# Reading an antibody interface on a four-helix bundle

The binder, an antibody Fv, covers a helical face of a four-helix bundle protein from the Parcubacteria group. This surface mixes hydrophobic and charged side chains and extends into the neighbouring loops. All structures and binding effects here come from computational prediction, not laboratory measurement.

Target: MRRYSLGVKIDSLFADIIELISMAQFSAKEERPQTLARAITKNDCLKSMLYVLFELKGIEEKHFLELAQKIEEIGRILYGWKNQAGKPFDFTQGKQNRPKSE

Starting design: VH: QVQLVQSGAEVKKPGASVKVSCRASGYNIDSDGISWVRQAPGQGLEWMGWILPGVEIADYSQKLQGRVTMTTDTSTNTVYMELRTLQSDDTAVYYCARLGLQFQGGIFDIGIDVWGQGTTVTVSS VL: DVVMTQSPLSLPVTLGQPASISCRSSQSLVSGFGNTRLNWFQQGPGQSPRRLIYKASNRSSGVPDRFSGSGSGTDFTLKISRVEAEDVGVYYCMQDVQSPFTFGGGTKVEIK

Predicted complex (target, then binder):
Amino acid sequence: MRRYSLGVKIDSLFADIIELISMAQFSAKEERPQTLARAITKNDCLKSMLYVLFELKGIEEKHFLELAQKIEEIGRILYGWKNQAGKPFDFTQGKQNRPKSE
Amino acid sequence: QVQLVQSGAEVKKPGASVKVSCRASGYNIDSDGISWVRQAPGQGLEWMGWILPGVEIADYSQKLQGRVTMTTDTSTNTVYMELRTLQSDDTAVYYCARLGLQFQGGIFDIGIDVWGQGTTVTVSS
Amino acid sequence: DVVMTQSPLSLPVTLGQPASISCRSSQSLVSGFGNTRLNWFQQGPGQSPRRLIYKASNRSSGVPDRFSGSGSGTDFTLKISRVEAEDVGVYYCMQDVQSPFTFGGGTKVEIK
């Protein structure tokens, strides 16, 4: 397992994503697409970091799978919401139209 | 062409700090990582750490933890490595190198692939 | 830390003849996704290193096919089928399976 500093950073990135989702929920219609794009970027960066940590034996497989599942769920929600840009979030939105990560 | 261009040679006294820049061209530093490697005179290569500028996360070798900091300036497509509390055994050529990240069809790959020209740092009294 | 041991330390070679460099790791280099994280770099005199081989056996773009990498687990080999003058320099193996990334001690290839 890697040092505490990476674990703290992972927690910070999840907190940032949650904050951006909240901002998008309460933002003006015209600002919402930009806020969602920021959240998507953060989620994609977190995915990349998680893959690096697993490839380089920085986290155990169980923890990797748990975080990967959370990141994928968040991604499905964010991309679904972005496809309805300018609308309030619909929590019933399922996985759709997910672009491939870089 | 992907290139990494580093700042010029430095001469420092023990106890000082040095900050080496690494400017990338041909790609956006937010898309990949940067690793730093140093080479003391007549010696082999020693890994110092890496940074993922897109998420602003760095991992440093335990030997250098507490003395090294890596930062980014995305507006100039540049990564910085600062080494503090310099001693004579920090005399080395310091290299930045791209830590390439690639996702293709669900396949992830990572690796050091392109090196900068090196920056000579000399620590002497 | 993963210890990387290279042999020989010095390798005088004759132009046109084959050369072989050994690298051994203190533990398996198999990553979380099943890749073997063994790399080979060449550093010519006065030059920056350049990558030759990644994931044990894949040649980097622009690297001549006279270079080949092989091995698995903890025992790896870099081969040059016919040494050319431009092949002089120091060769390093490196693992990037876990932090800290570690290099072998280097093998200096010289024309005799």

Numbering runs sequentially along each chain. Heavy positions 50–59 lie in CDR-H2 and 100–112 in CDR-H3; light positions 30–37 lie in CDR-L1 and 96–101 in CDR-L3. Each design is built from and compared with the reference, the best design so far.

## Design 1

Heavy L101 packs against target V52. Is L to T at position 101 expected to weaken binding?

Result: Yes, weaker binding is predicted, and no reliable pose emerges. Threonine is shorter and more polar, probably a poor match for this hydrophobic spot.

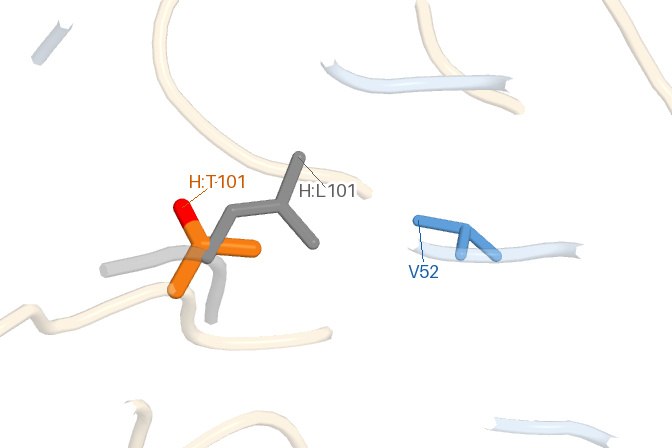
Heavy L to T at position 101, overlaid on the reference near target V52, with the old side chain gray, the new one orange and target residues blue. These views use one predicted model apiece and draw its polar contacts as dashes; the text follows the consensus of the predictions, so the two can differ.

## Design 2

The heavy mutations are I to E at position 57 and Q to N at 102; the light ones are V to Y at 30 and S to D at 99. I57 lies against target K9 and M49, Q102 has no lasting contact, V30 hydrogen-bonds through its backbone to target K57, and S99 grazes target R2. Are these tolerated without loss of predicted affinity?

Result: No, predicted affinity falls. The pose is uncertain, so contacts cannot identify the cause.

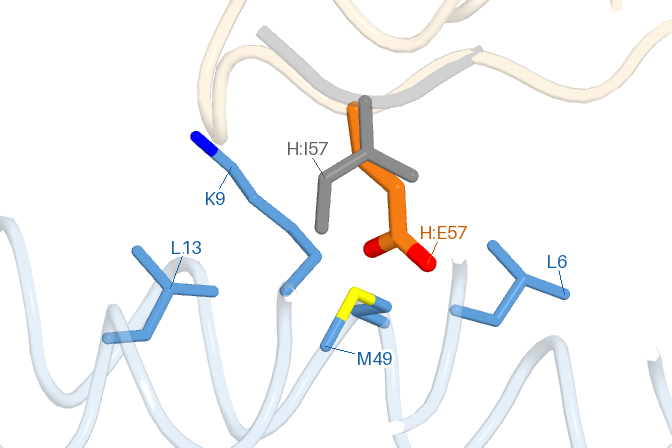
Heavy I to E at position 57, overlaid on the reference near target L6, K9, L13 and M49.

## Design 3

The mutations are heavy I to N at position 57 and F to W at 108, with light D to E at 96 and V to P at 97. On the target, I57 touches K9 and M49, F108 covers Y51, V52 and E55, D96 brushes L56, and V97 meets K57. Does this design lose predicted affinity?

Result: Yes, a loss is predicted, with no dependable pose. Tryptophan might crowd the helix or proline distort CDR-L3, but neither is tested alone.

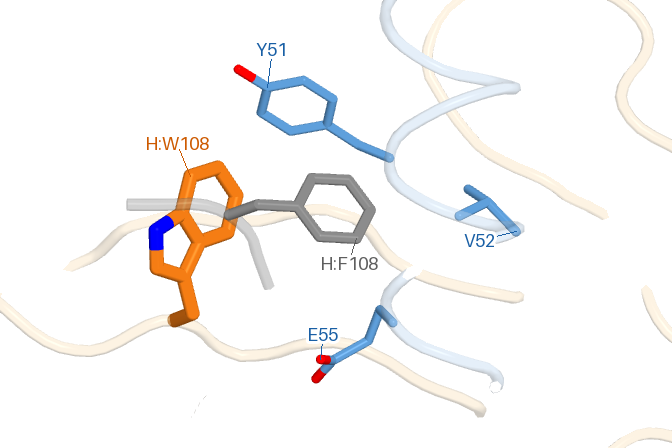
Heavy F to W at position 108, overlaid on the reference near target Y51, V52 and E55.

## Design 4

Heavy L101 rests on target V52, and heavy F103 on target Y51. What happens to modelled binding with L to M at position 101 and F to H at 103?

Result: Modelled binding improves, and this becomes the reference. Each new residue keeps its predecessor's partner, so contacts do not explain the gain. Flexible methionine may fit more comfortably, while histidine still offers a flat ring.

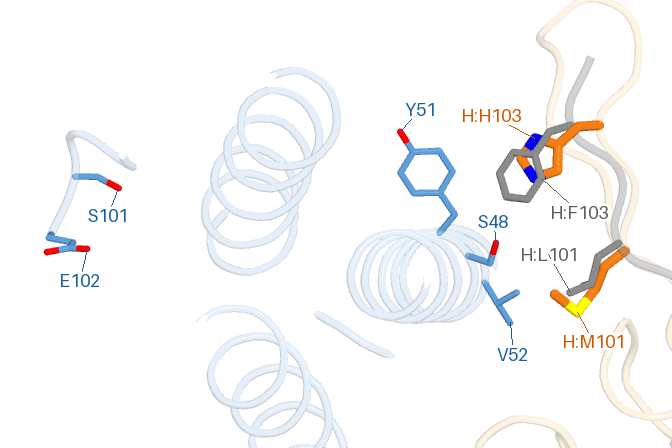
Heavy L to M at position 101 and F to H at 103, with target S48, Y51 and V52.

## Design 5

The mutations are heavy L to V at position 52, E to S at 56 and I to P at 110, plus light S to G at 31. On the target, L52 grazes V52, E56 grazes K9, I110 packs against V52, and S31 hydrogen-bonds to E55. Do they weaken or strengthen the predicted grip?

Result: Neither; the predicted grip is essentially unchanged, and the reference stays. Heavy V52 reaches target M49, heavy P110 keeps target V52, and heavy S56 makes no lasting contact. Light G31 loses the hydrogen bond, perhaps offset by light G32 and N35 engaging target E55 further.

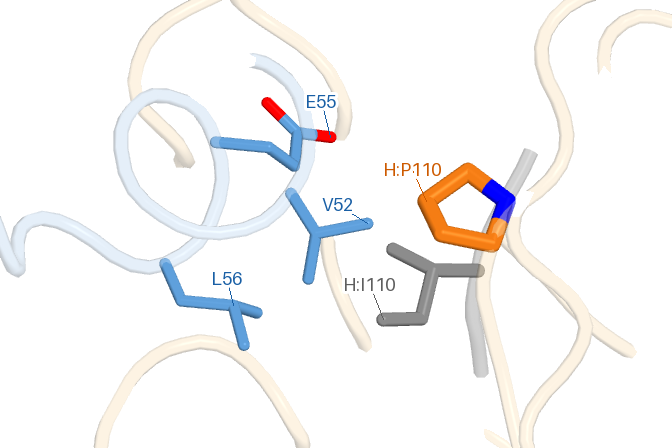
Heavy I to P at position 110, with target V52, E55 and L56.

## Design 6

Light S99 has no lasting target contact. Is S to L at position 99 expected to weaken binding?

Result: No, better binding is predicted, making this the reference. L99 only brushes target R2, but heavy V55 gains target K9 and heavy D59 hydrogen-bonds to target S5, while heavy I57 leaves target M49. The benefit may be indirect, through a small adjustment in fit.

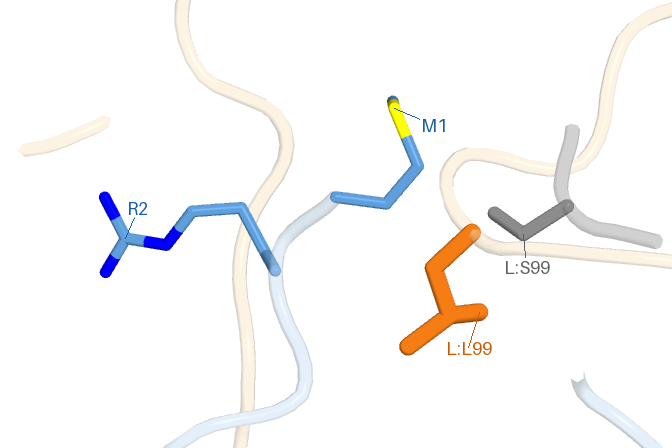
Light S to L at position 99, with target M1 and R2.

## Design 7

The light chain takes S to F at position 31, F to L at 33, R to H at 37 and D to N at 96. S31 hydrogen-bonds to target E55, R37 forms a salt bridge with it, F33 packs among target Y51, F54, E55 and F64, and D96 grazes target L56. Is predicted affinity retained?

Result: No, predicted affinity drops sharply, without a reliable pose. Removing polar partners of target E55 along with an aromatic ring probably undermines CDR-L1's hold.

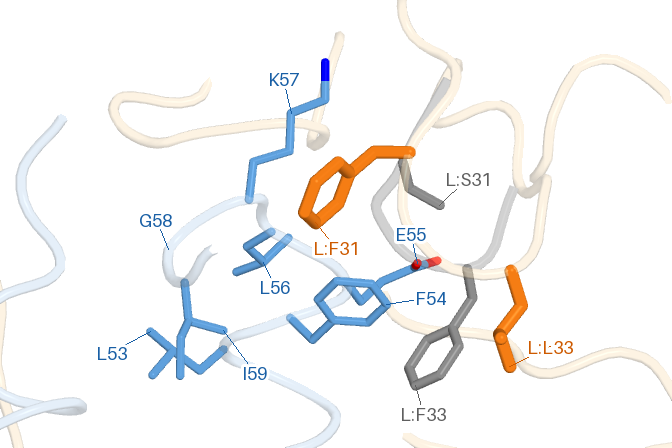
Light S to F at position 31 and F to L at 33, overlaid on the reference near target F54, E55, L56 and K57.

## Design 8

Light N35 hydrogen-bonds to target E55. Does N to D at position 35 cost predicted affinity?

Result: Yes, the predicted loss is large, and the pose becomes uncertain. Aspartate has nearly the same shape, but replaces a hydrogen-bond donor with a negative charge that likely repels the glutamate.

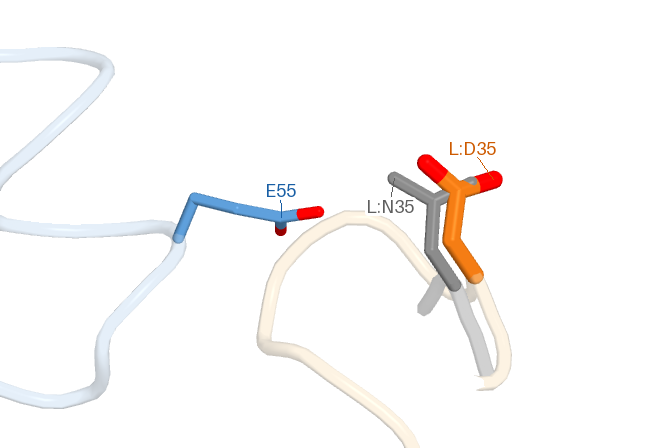
Light N to D at position 35, overlaid on the reference near target E55.

## Design 9

The mutations are heavy F to L at position 108 and I to F at 110, with light G to K at 32 and L to S at 99. On the target, F108 covers Y51 and V52, I110 touches V52, G32 bonds backbone to backbone with E55, and L99 grazes R2. What happens to modelled binding?

Result: Modelled binding weakens and the pose shifts. On the target, L108 now meets S48 and Y51, F110 meets E55 and L56, K32 bonds to the F54 backbone, and S99 grazes L56. Both heavy positions leave target V52, which may hurt, as may undoing the helpful leucine at light 99.

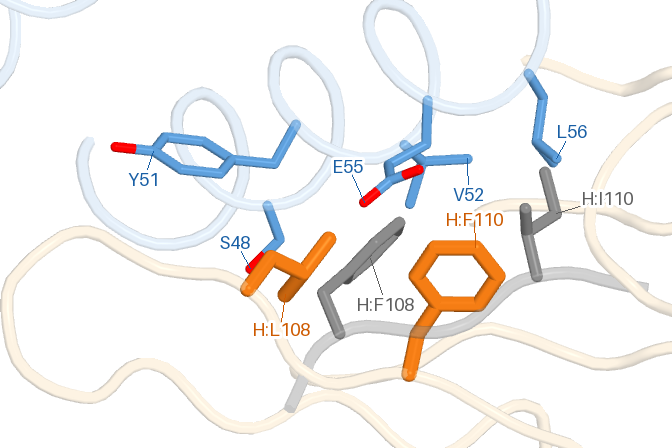
Heavy F to L at position 108 and I to F at 110, with target S48, Y51, V52, E55 and L56.

## Design 10

The mutations are heavy G to A at position 100 and F to L at 108, with light G to N at 32 and L to S at 99. G100 has no lasting contact; F108 covers target Y51 and V52, G32 bonds to target E55's backbone, and L99 grazes target R2. Is the predicted grip weakened or strengthened?

Result: The predicted grip weakens, again with a shifted pose. N32 packs on target F54 and bonds to its backbone, but A100, L108 and S99 make no lasting contact. The mutations at 108 and 99, shared with design 9, are plausible causes.

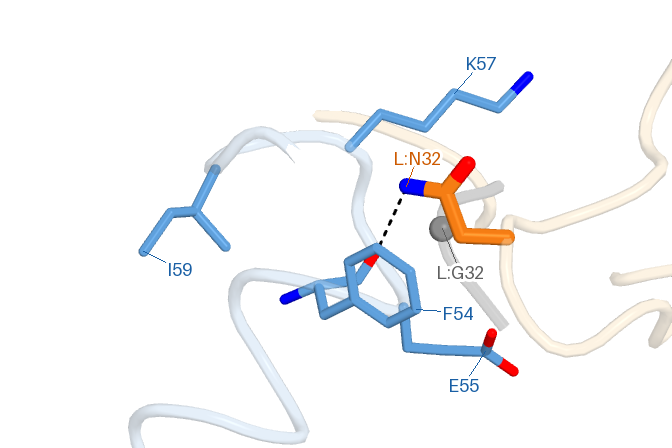
Light G to N at position 32, with target F54, E55, K57 and I59.

## Design 11

The mutations are heavy L to W at position 52, G to M at 54 and I to D at 57, plus light G to N at 32. On the target, L52 brushes L6 and M49, G54 holds nothing, I57 lies against S5, L6 and K9, and G32 bonds to E55's backbone. Is this design expected to bind less well than the reference?

Result: No, much better binding is predicted, and this becomes the reference. W52 covers target M49 and V52, while M54 covers target C45 and M49. D57 hydrogen-bonds to target S5 and the L6 backbone and lies against K9; N32 bonds to target F54's backbone. Fuller hydrophobic packing and new polar contacts probably contribute, though no mutation is isolated.

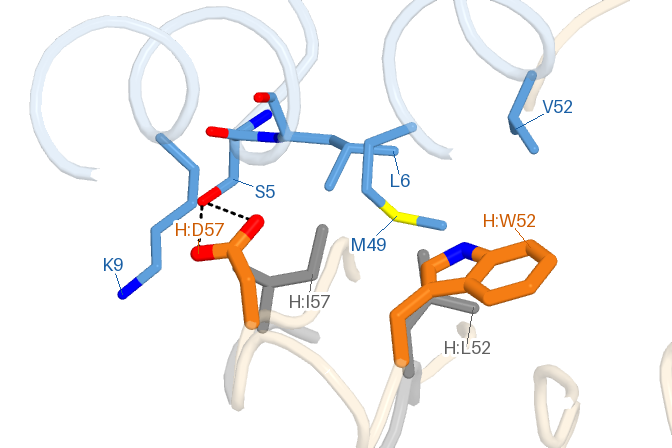
Heavy L to W at position 52 and I to D at 57, with target S5, L6, K9, M49 and V52.

## Design 12

Heavy H103 packs against target K47 and Y51; heavy I112 has no lasting contact. Are H to F at position 103 and I to M at 112 tolerated without predicted loss?

Result: No, predicted affinity declines. F103 keeps only target Y51, and M112 stays off the target. Heavy M54 loses target M49, and heavy V55 and D59 lose hydrogen bonds, suggesting an indirect disturbance of CDR-H2.

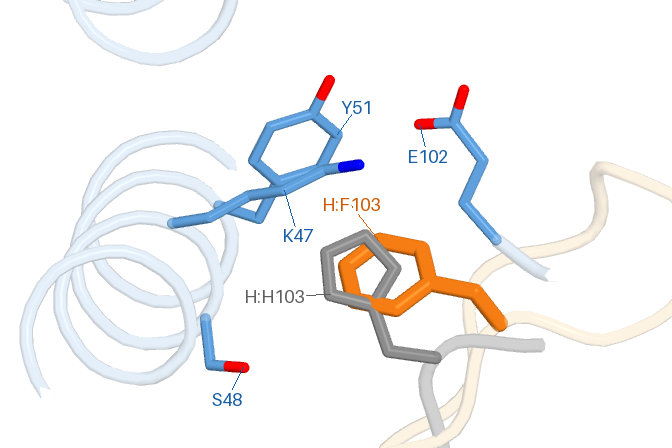
Heavy H to F at position 103, with target K47, S48 and Y51.

## Design 13

The mutations are heavy W to Y at position 50 and W to F at 52, with light V to D at 30 and F to H at 33. On the target, W50 covers V52 and L56, W52 covers M49 and V52, V30's backbone bonds to K57, and F33 nestles among Y51, F54, E55 and F64. Does the design lose predicted affinity?

Result: Yes, a large loss is predicted, with no trustworthy pose. Smaller or more polar rings probably cover the hydrophobic face poorly.

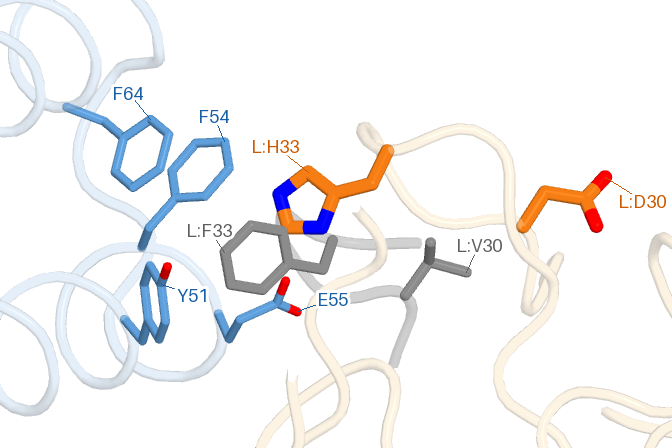
Light V to D at position 30 and F to H at 33, with target Y51, F54, E55 and F64.

## Design 14

Heavy D59 hydrogen-bonds to the backbone of target S5 and L6. Light L99 now packs against target R2 and Y4 and bonds to them through its backbone. What happens to modelled binding with heavy D to E at position 59 and light L to Y at 99?

Result: Modelled binding gets much weaker. E59 trades its hydrogen bonds for a salt bridge with target R2, Y99 merely brushes target L56, and heavy D57 loses its bond to target L6. The larger side chains apparently disrupt a close fit around the target's N-terminus.

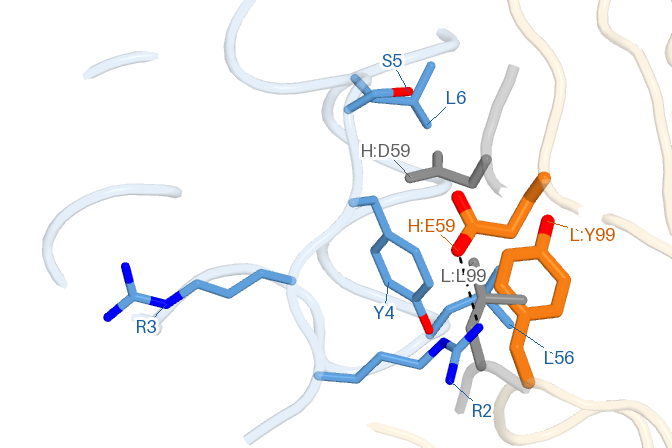
Heavy D to E at position 59 and light L to Y at 99, with target R2, Y4, S5, L6 and L56.

## Design 15

Heavy A58 hydrogen-bonds through its backbone to target S5. Does A to D at position 58 weaken or strengthen the predicted grip?

Result: Neither; the predicted grip is about the same, and the reference stays. D58 keeps that bond, probably because it needs no particular side chain, although heavy D59 loses contact with target Y4 and L6.

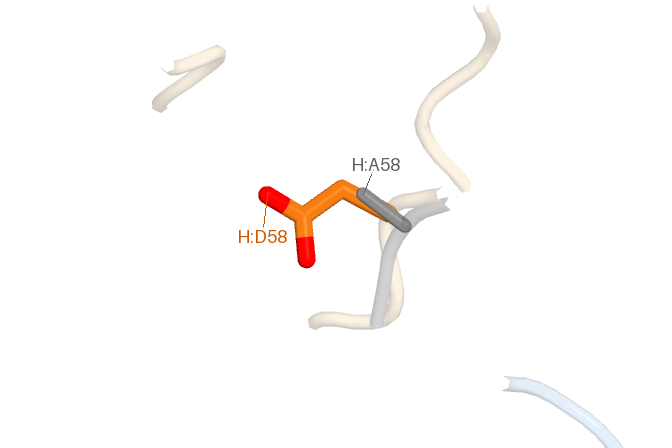
Heavy A to D at position 58, with no target residue close enough to draw.

## Design 16

The mutations are heavy W to Y at position 52, D to L at 57 and H to L at 103, plus light L to S at 99. On the target, W52 covers M49 and V52, D57 bonds to S5 and L6, H103 meets K47 and Y51, and L99 holds R2 and Y4. Is this design expected to bind less well than the reference?

Result: Yes, far weaker binding is predicted, with no reliable pose. Leucine cannot supply aspartate's side-chain hydrogen bonds, and the other mutations probably reduce packing.

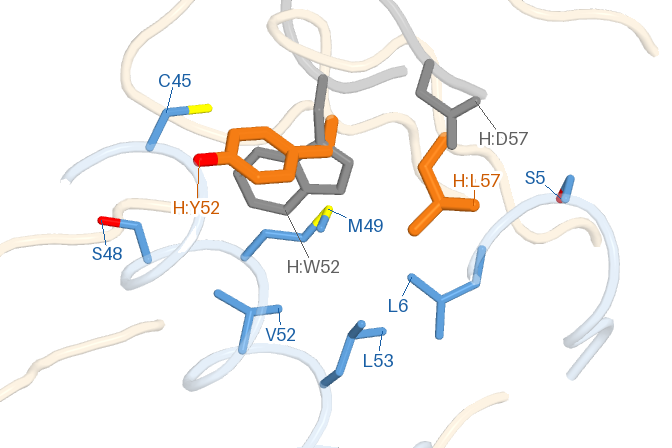
Heavy W to Y at position 52 and D to L at 57, overlaid on the reference near target S5, L6, M49 and V52.

## Design 17

Heavy H103 lies against target K47 and Y51. Is H to F at position 103 tolerated on its own in the prediction?

Result: Yes, predicted affinity is about unchanged, and the reference stays. F103 packs against target K47, S48 and Y51, so either ring seems adequate. This points toward M112, alone or in combination, in design 12, and tentatively toward M101 in design 4.

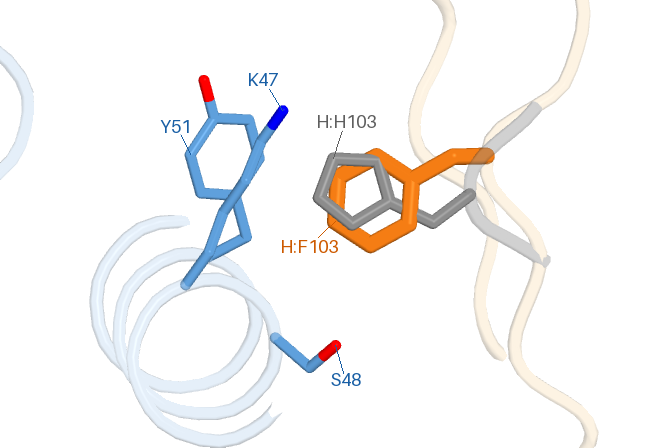
Heavy H to F at position 103, with target K47, S48 and Y51.

## Design 18

Heavy G100 has no lasting contact, while heavy H103 touches target K47 and Y51. Do G to N at position 100 and H to F at 103 cost predicted affinity?

Result: No, predicted affinity is roughly preserved, and the reference stays. F103 keeps target Y51, and N100 remains off the target, which may explain its tolerance.

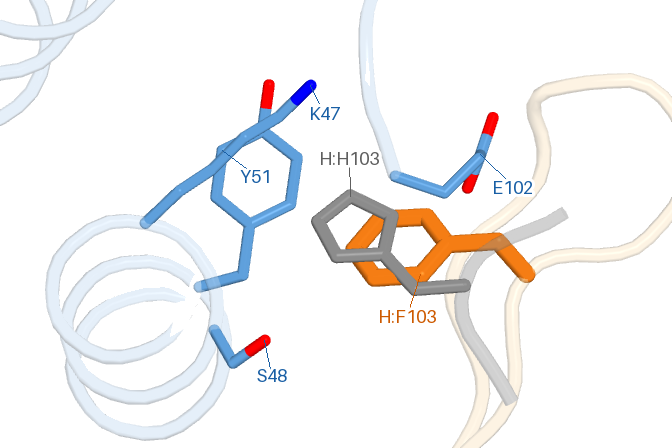
Heavy H to F at position 103, with target K47, S48 and Y51.

## What this target wants

Design 11 is the best overall, with a confidently modelled interface and far better predicted binding than the start. It carries heavy W52, M54, D57, M101 and H103, and light N32 and L99.

Final design: VH: QVQLVQSGAEVKKPGASVKVSCRASGYNIDSDGISWVRQAPGQGLEWMGWIWPMVEDADYSQKLQGRVTMTTDTSTNTVYMELRTLQSDDTAVYYCARLGMQHQGGIFDIGIDVWGQGTTVTVSS VL: DVVMTQSPLSLPVTLGQPASISCRSSQSLVSNFGNTRLNWFQQGPGQSPRRLIYKASNRSSGVPDRFSGSGSGTDFTLKISRVEAEDVGVYYCMQDVQLPFTFGGGTKVEIK

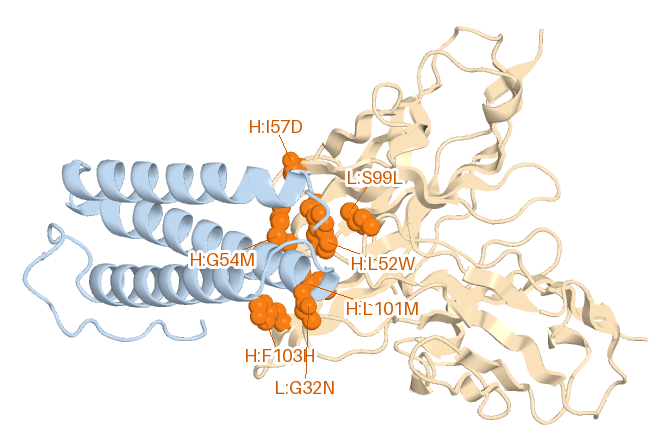
The final complex, with the target pale blue, the binder pale orange and side chains that differ from the start as orange spheres.

The predictions favor broad hydrophobic cover over target C45, M49, Y51, V52 and L56, supplied by heavy W50, W52, M54, M101, F108 and I110. Either histidine or phenylalanine serves at heavy 103. Around target E55, they favor the donors and positive charge of light S31, N35 and R37, with aromatic light F33 against target F54 and F64. At the target's N-terminus, they favor short aspartates at heavy 57 and 59 for hydrogen bonding, and leucine at light 99.

They disfavor a negative charge at light 35 and threonine at heavy 101. With less certainty, because these mutations come in groups, they also disfavor shrinking the large aromatics or lengthening heavy D59.